# Mutating a minibinder against a bacterial JAB domain protein

The starting design is an 85-residue minibinder that meets its target, a bacterial JAB domain-containing protein, mainly through its fifth helix and its C-terminal loop.

Target sequence: MQEKRIKYIEFSDSLRSLKIYASAIKTFRKYRPEKSNSESGGILLGYVYNRYDEIIKATAPTCLDHRAPFSFIRSKIPAQRKINISWKKSKGCLIYLGEWHTHSEIDPTPSSTDIEMIEKTFKETKMEIDCLYLVIIGLNNTYWVGRKSSKGLVELTKIN

Starting design: SIYDLLDGEIDDETISRIARELKENLNLPQRVDFVIEFFRRHPDKIESLVKFILEMNVDVPLASLRALLSGIDPSKSDNPFTKLN

At the start of that helix, binder Leu62 makes a backbone-to-backbone hydrogen bond with Val48 on a target strand. The C-terminal loop runs along a target helix, past Trp87, and sets binder Leu84 against a patch around the target's Ala79, Ile83 and Tyr96.

All structures and binding outcomes here are computed, and none comes from an experiment. Each candidate is made from, and compared with, the best design so far, called the parent.

## Lys83 to Leu

Binder Lys83 shares a backbone hydrogen bond with the target's Lys126. With leucine here, the candidate is level with the parent by the score and is not kept. The pose shifts, and Leu83 takes up the contacts Leu84 has in the parent: target Lys76, Ala79, Gln80, Ile83 and Tyr96. One leucine probably just stands in for another.

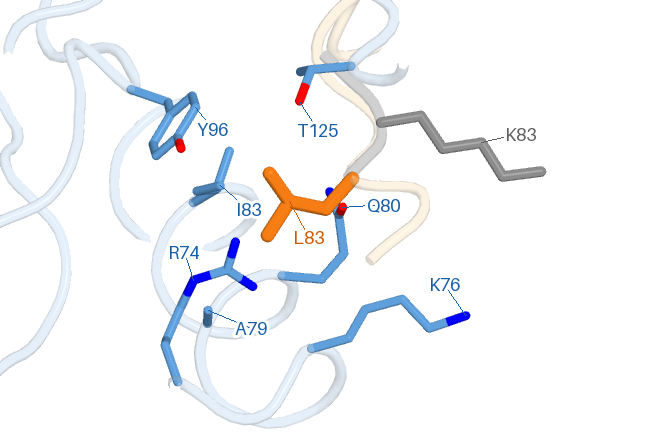
Lys83 to Leu near target Gln80, Ile83 and Tyr96, with the old side chain gray, the new one orange and target residues blue. In every panel, a dashed line is a polar contact in that particular model; some don't hold up in repeat predictions, and the text doesn't count them.

## Ala67 to Glu

Ala67, on the binder's fifth helix, has no steady contact with the target. The candidate is inferior by the score, and its pose is uncertain. A charge may be unwelcome here, but no contacts confirm that.

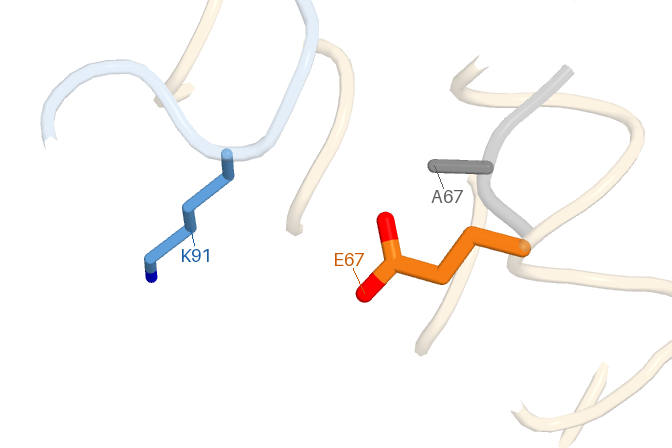
Ala67 to Glu, with target Lys91.

## Arg66 to Asp, Pro74 to Ser, Lys83 to Ala

Binder Arg66 and Lys83 hydrogen-bond to the backbone of target Glu128 and Lys126 respectively, while Pro74 rests on target Trp87, Lys91 and Gly92. By the score, the triple mutant is inferior. It has no reliable placement, and the loss cannot be pinned on one mutation.

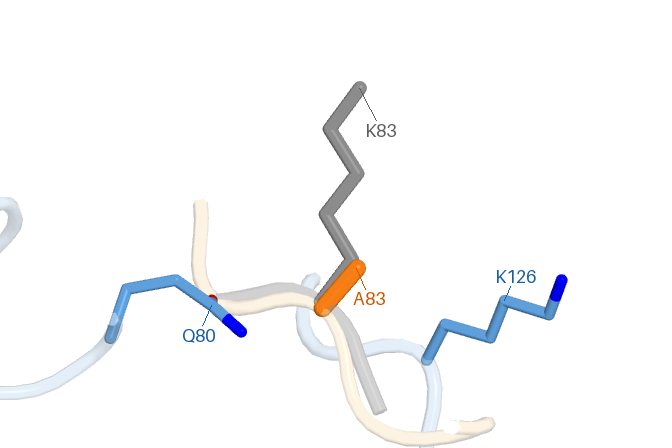
Lys83 to Ala, with target Gln80 and Lys126.

## Phe81 to Leu, Leu84 to His

Binder Phe81 lies against the target's Trp87 and Glu128, and Leu84 covers the Ile83 and Tyr96 patch. This pair is inferior by the score and yields no trustworthy pose. Polar histidine may suit that greasy patch poorly, though it is not tested alone.

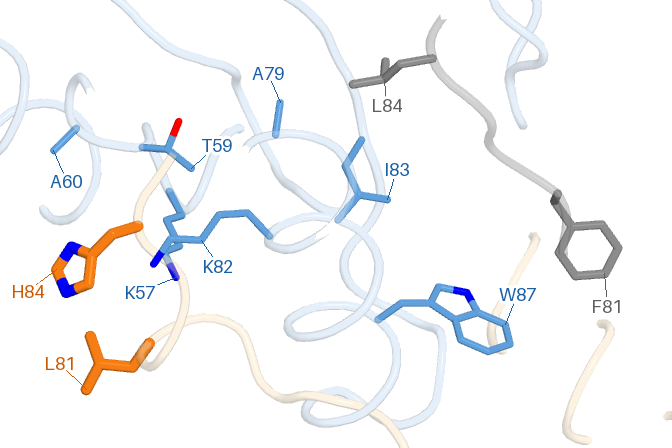
Leu84 to His and Phe81 to Leu, laid onto the parent's pose, with target Ala79, Ile83 and Trp87.

## Thr82 to Ile, Leu84 to Val

Binder Thr82 sits alongside Leu84 on target Ile83 and Tyr96, and hydrogen-bonds to target Gln80 and Glu128. The result is inferior by the score, with no settled binding mode. Isoleucine lacks the hydroxyl and valine has less reach than leucine, so either could be responsible.

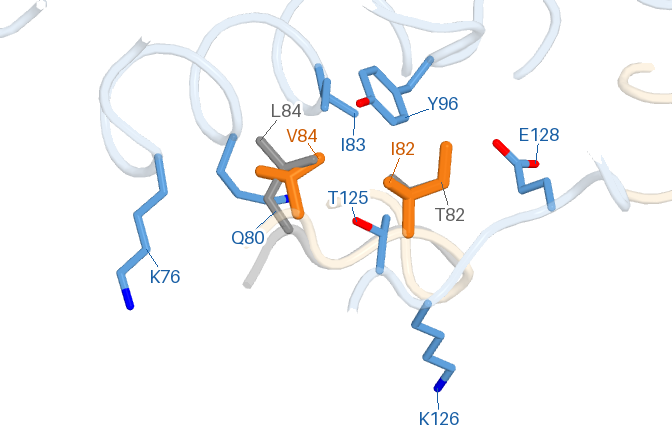
Leu84 to Val and Thr82 to Ile, with target Gln80, Ile83, Tyr96 and Glu128.

## Arg66 to Lys

This mutation keeps the charge of the binder residue that bonds to the backbone of target Glu128. The score is essentially unchanged, and the parent stays. Lys66 finds no steady partner, while binder Leu28, Pro29 and Pro61 gain contacts. The arginine's bond appears dispensable, or at least easily offset.

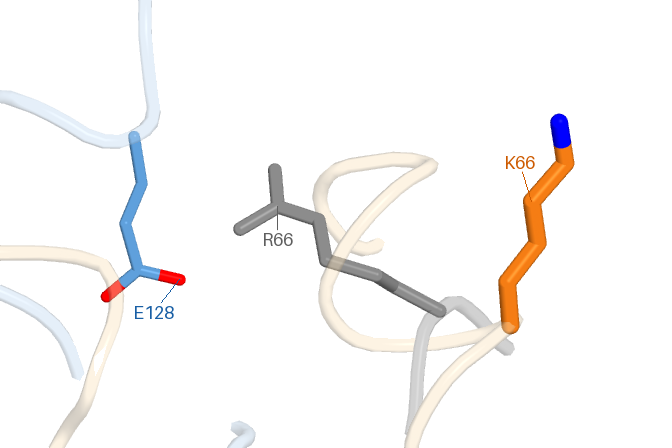
Arg66 to Lys, with target Glu128.

## Lys83 to Glu

Here the charge is reversed on the binder residue paired with target Lys126. Candidate and parent are about even by the score, so the mutation is dropped. Glu83 keeps the same backbone bond, which likely explains why the side chain's charge matters so little.

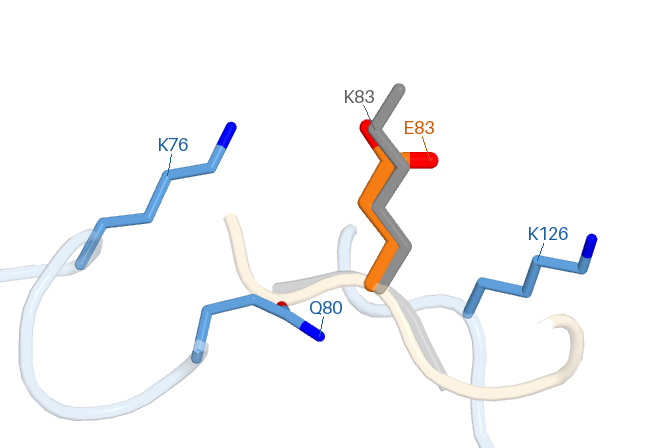
Lys83 to Glu, with target Lys76, Gln80 and Lys126.

## Pro80 to Met, Lys83 to Arg

Binder Pro80 leans on target Trp87 and, like Lys83, bonds through its backbone to target Lys126. The double mutant is inferior by the score and cannot be placed with confidence. Since position 83 tolerates leucine and glutamate, losing the loop-stiffening proline is the likelier cause, though unproven.

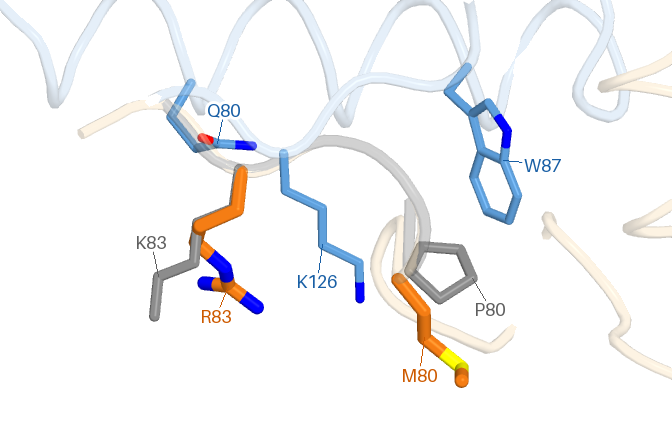
Lys83 to Arg and Pro80 to Met, with target Gln80, Trp87 and Lys126.

## Phe81 to Asp

The binder's aromatic ring against target Trp87 and Glu128 gives way to a small acid. This candidate is far superior by the score and becomes the parent. Asp81 only grazes target Lys126 and Glu128. Elsewhere, binder Ser77 meets target Trp87, Ser75 meets Lys91 and Asp59 meets Tyr52, while Pro74 and Asp78 lose contacts. The aspartate's own contacts hardly explain the gain; the loop may simply settle better with a small polar residue here.

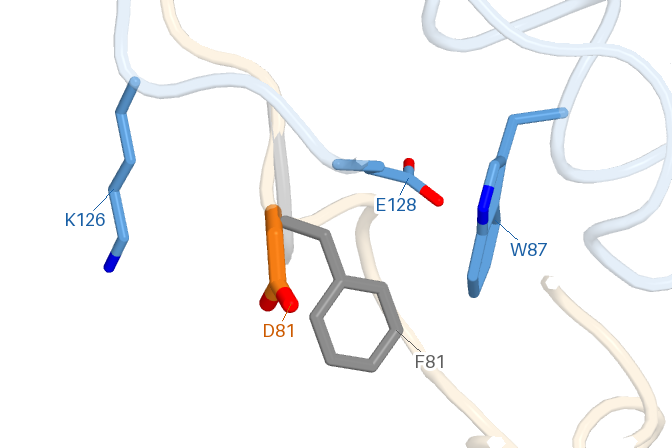
Phe81 to Asp, with target Trp87, Lys126 and Glu128.

## Asp81 to Arg, Leu84 to His

Binder Asp81 has only glancing contacts, whereas Leu84 touches target Arg74, Ala79, Gln80, Ile83 and Tyr96. The score marks this candidate as far inferior, and no dependable pose emerges. Histidine at 84 is again suspect, but so is the reversed charge at 81.

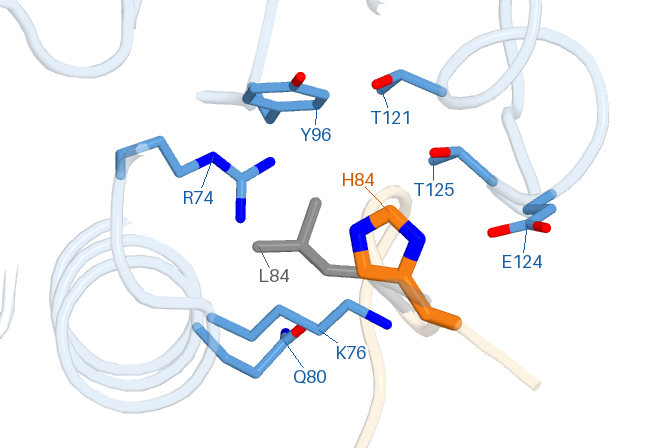
Leu84 to His, with target Arg74, Gln80 and Tyr96.

## Leu62 to Ala, Thr82 to Pro

Binder Leu62 bonds to target Val48 and nestles against Val48, Tyr49 and Asn50, while Thr82 sits on target Ile83 and Tyr96. Together the mutations are far inferior by the score. Pro82 keeps most of threonine's contacts and adds target Met127, but loses the bond to Glu128. Ala62 makes no steady contact, and binder Asp59 lets go of target Tyr52. Losing the grip on the strand is a plausible cause, though proline may contribute.

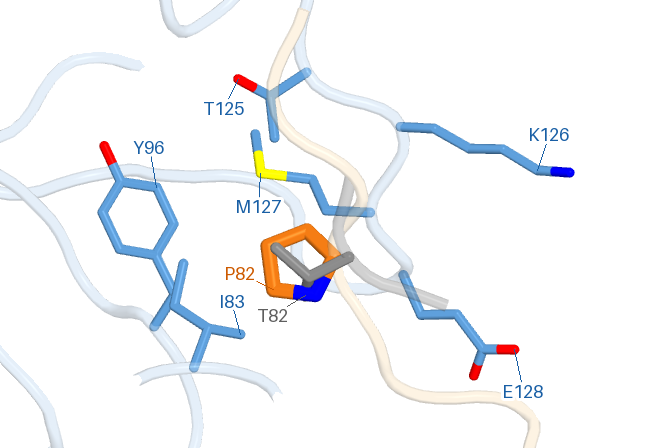
Thr82 to Pro, with target Ile83, Tyr96, Met127 and Glu128.

## Ser64 to Phe, Asp78 to Glu

Binder Ser64 just brushes target Cys93, and Asp78 is only faintly in touch with target Trp87 and Lys88. The candidate is superior by the score, and both mutations are carried forward. Phe64 packs against Cys93 and Glu78 forms a salt bridge with Lys88. Binder Leu54 and Asn57 also gain hydrogen bonds to target Asn50. Both larger side chains seem to close gaps, but their shares of the gain are unknown.

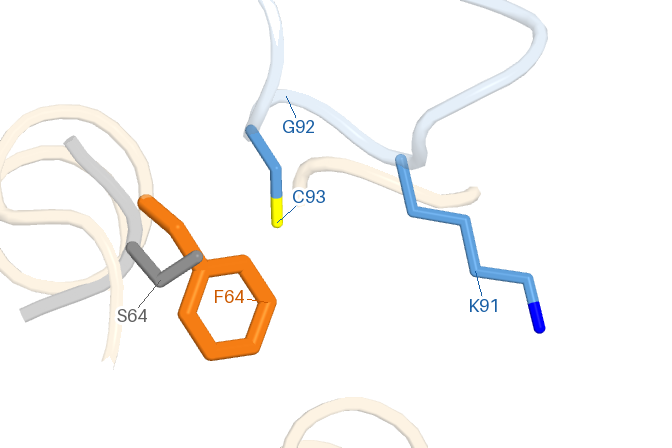
Ser64 to Phe, with target Lys91, Gly92 and Cys93.

## Ser77 to Ala

Binder Ser77 rests on the target's Trp87. Removing its hydroxyl leaves the design far inferior by the score. Ala77 still touches Trp87, but the pose shifts, with binder Leu54 leaving target Asn50 and Leu28 meeting target Tyr49 and Cys93. The local contact does not explain the drop, which may reflect the wider movement.

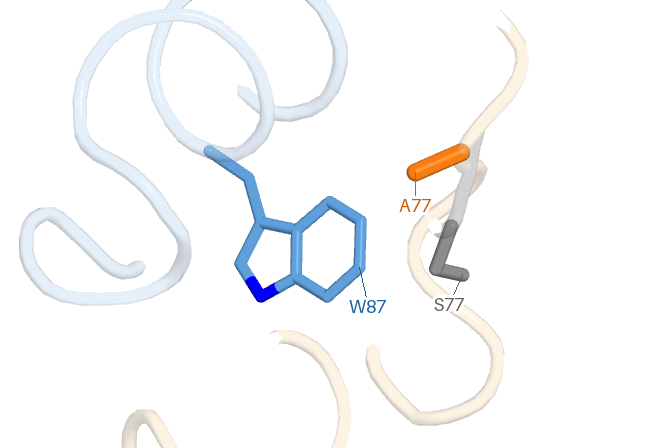
Ser77 to Ala, with target Trp87.

## Asp33 to Glu, Leu84 to Tyr

Asp33, on the binder's third helix, forms a salt bridge with target Lys91, and Leu84 occupies its usual patch. By the score the pair is far inferior, and its position on the target is unclear. Glutamate preserves the charge, which makes tyrosine the more natural suspect without isolating it.

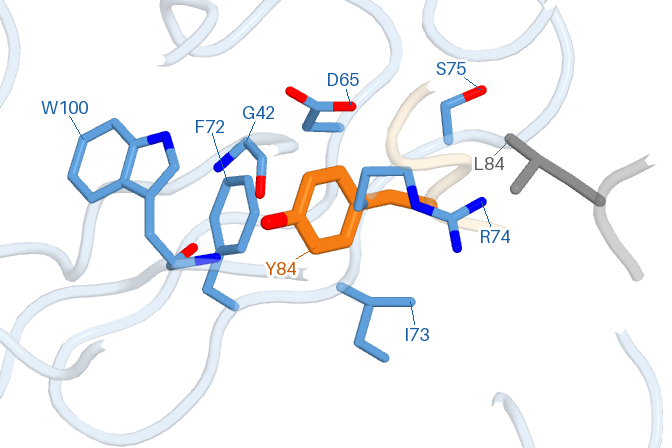
Leu84 to Tyr, laid onto the parent's pose, with target Phe72, Arg74 and Trp100.

## Ala63 to Arg, Leu84 to Tyr

Binder Ala63 touches target Ile95, and Leu84 lies on target Ile83 and Tyr96. This combination is also far inferior by the score. Arg63 reaches target Trp87, Gly92 and Cys93 and makes a salt bridge with Glu128, while Tyr84 keeps leucine's contacts and adds target Lys76 and Thr125. Yet the pose shifts, and binder Leu28 and Val32 lose their earlier partners. The added bulk may push the binder out of its better fit.

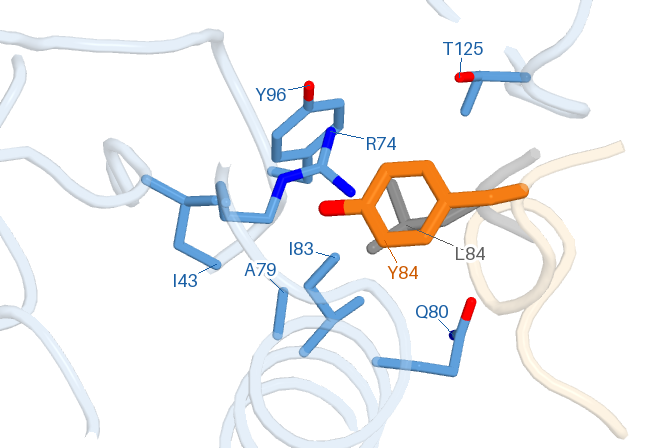
Leu84 to Tyr, with target Arg74, Ile83, Tyr96 and Thr125.

## Ala63 to Ser, Ala67 to Leu, Ser77 to Ala

In the parent, binder Ala63 touches target Ile95, Ala67 has no steady partner, and Ser77 lies on target Trp87. The triple mutant is superior by the score and takes over as parent. Ser63 keeps Ile95 and hydrogen-bonds to the backbone of target Gly92 and Cys93. Leu67 joins Ala77 on Trp87, whose broad ring suits a hydrophobic partner. Since Ser77 to Ala alone is far inferior, the gain presumably depends on Ser63, Leu67 or both.

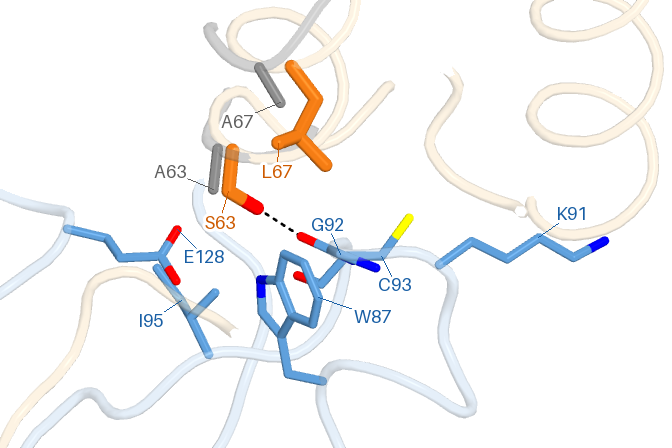
Ala63 to Ser and Ala67 to Leu, with target Trp87, Gly92, Cys93 and Ile95.

## Pro61 to Leu, Leu62 to Thr, Leu84 to Trp

Binder Pro61 sits on target Tyr47, Tyr49 and Cys93, Leu62 holds target Val48, and Leu84 covers target Ile83 and Tyr96. The candidate proves far inferior by the score, with no convincing pose. Two separate contact regions are disturbed at once, so the blame cannot be divided.

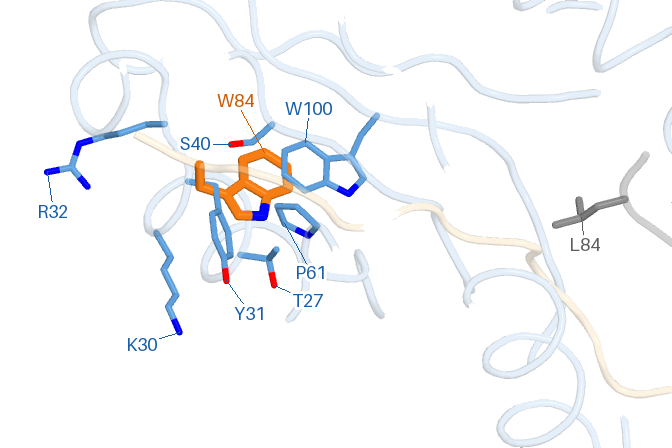
Leu84 to Trp, laid onto the parent's pose, with target Tyr31, Arg32 and Trp100.

## Leu67 to Met

Binder Leu67 packs against the target's Trp87. Methionine is comparable by the score, so leucine stays. Met67 touches target Trp87 and Gly92, while binder Ser63 loses its bond to target Cys93. Either hydrophobic side chain seems to serve.

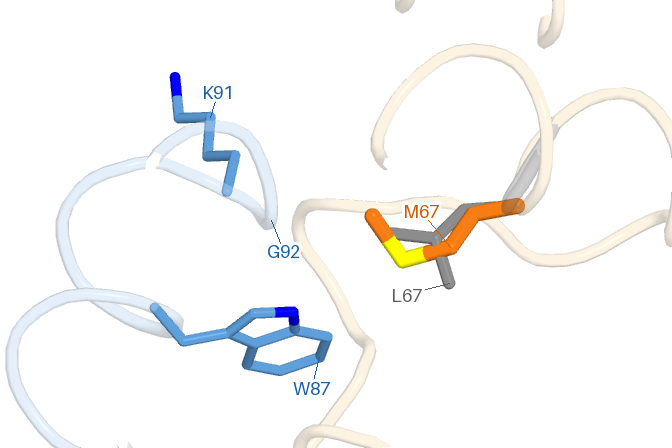
Leu67 to Met, with target Trp87, Lys91 and Gly92.

## The best design and what the target wants

The best design combines Ala63 to Ser, Ser64 to Phe, Ala67 to Leu, Ser77 to Ala, Asp78 to Glu and Phe81 to Asp. It is far superior to the start by the score, and its interface is predicted with confidence.

Final design: SIYDLLDGEIDDETISRIARELKENLNLPQRVDFVIEFFRRHPDKIESLVKFILEMNVDVPLSFLRLLLSGIDPSKAENPDTKLN

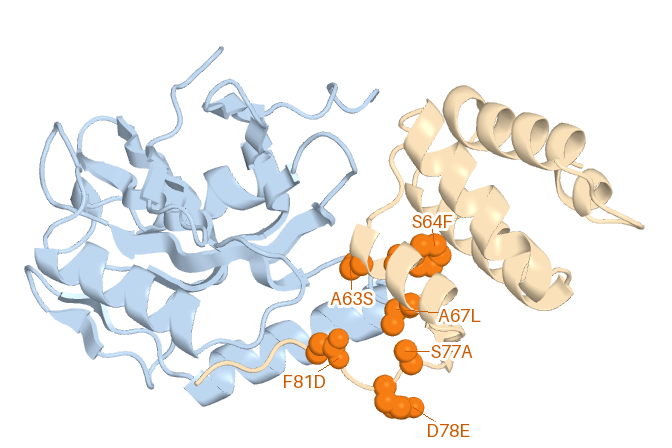
The whole final complex, with the target pale blue, the binder pale orange and side chains that differ from the start as orange spheres.

The predictions favor a leucine at each end of the interface: binder Leu62 on the target's Val48 strand, and Leu84 on the patch of target Ala79, Ile83 and Tyr96. Every candidate replacing either is inferior, although each also carries another mutation.

Between them, the models favor a small hydrogen-bonding residue at binder position 63 for the target's Gly92 and Cys93 backbone, and leucine or methionine at 67 for target Trp87. Phe64 on target Cys93 and Glu78 facing target Lys88 are favored as a pair. The clearest single predicted gain is aspartate in place of phenylalanine at binder position 81. Binder position 83 bonds through its backbone and tolerates varied side chains, and 66 accepts lysine.

The predictions argue against glutamate at binder position 67, alanine at 77 without its accompanying mutations, and bulky residues at 63 and 84 together, even when they add contacts.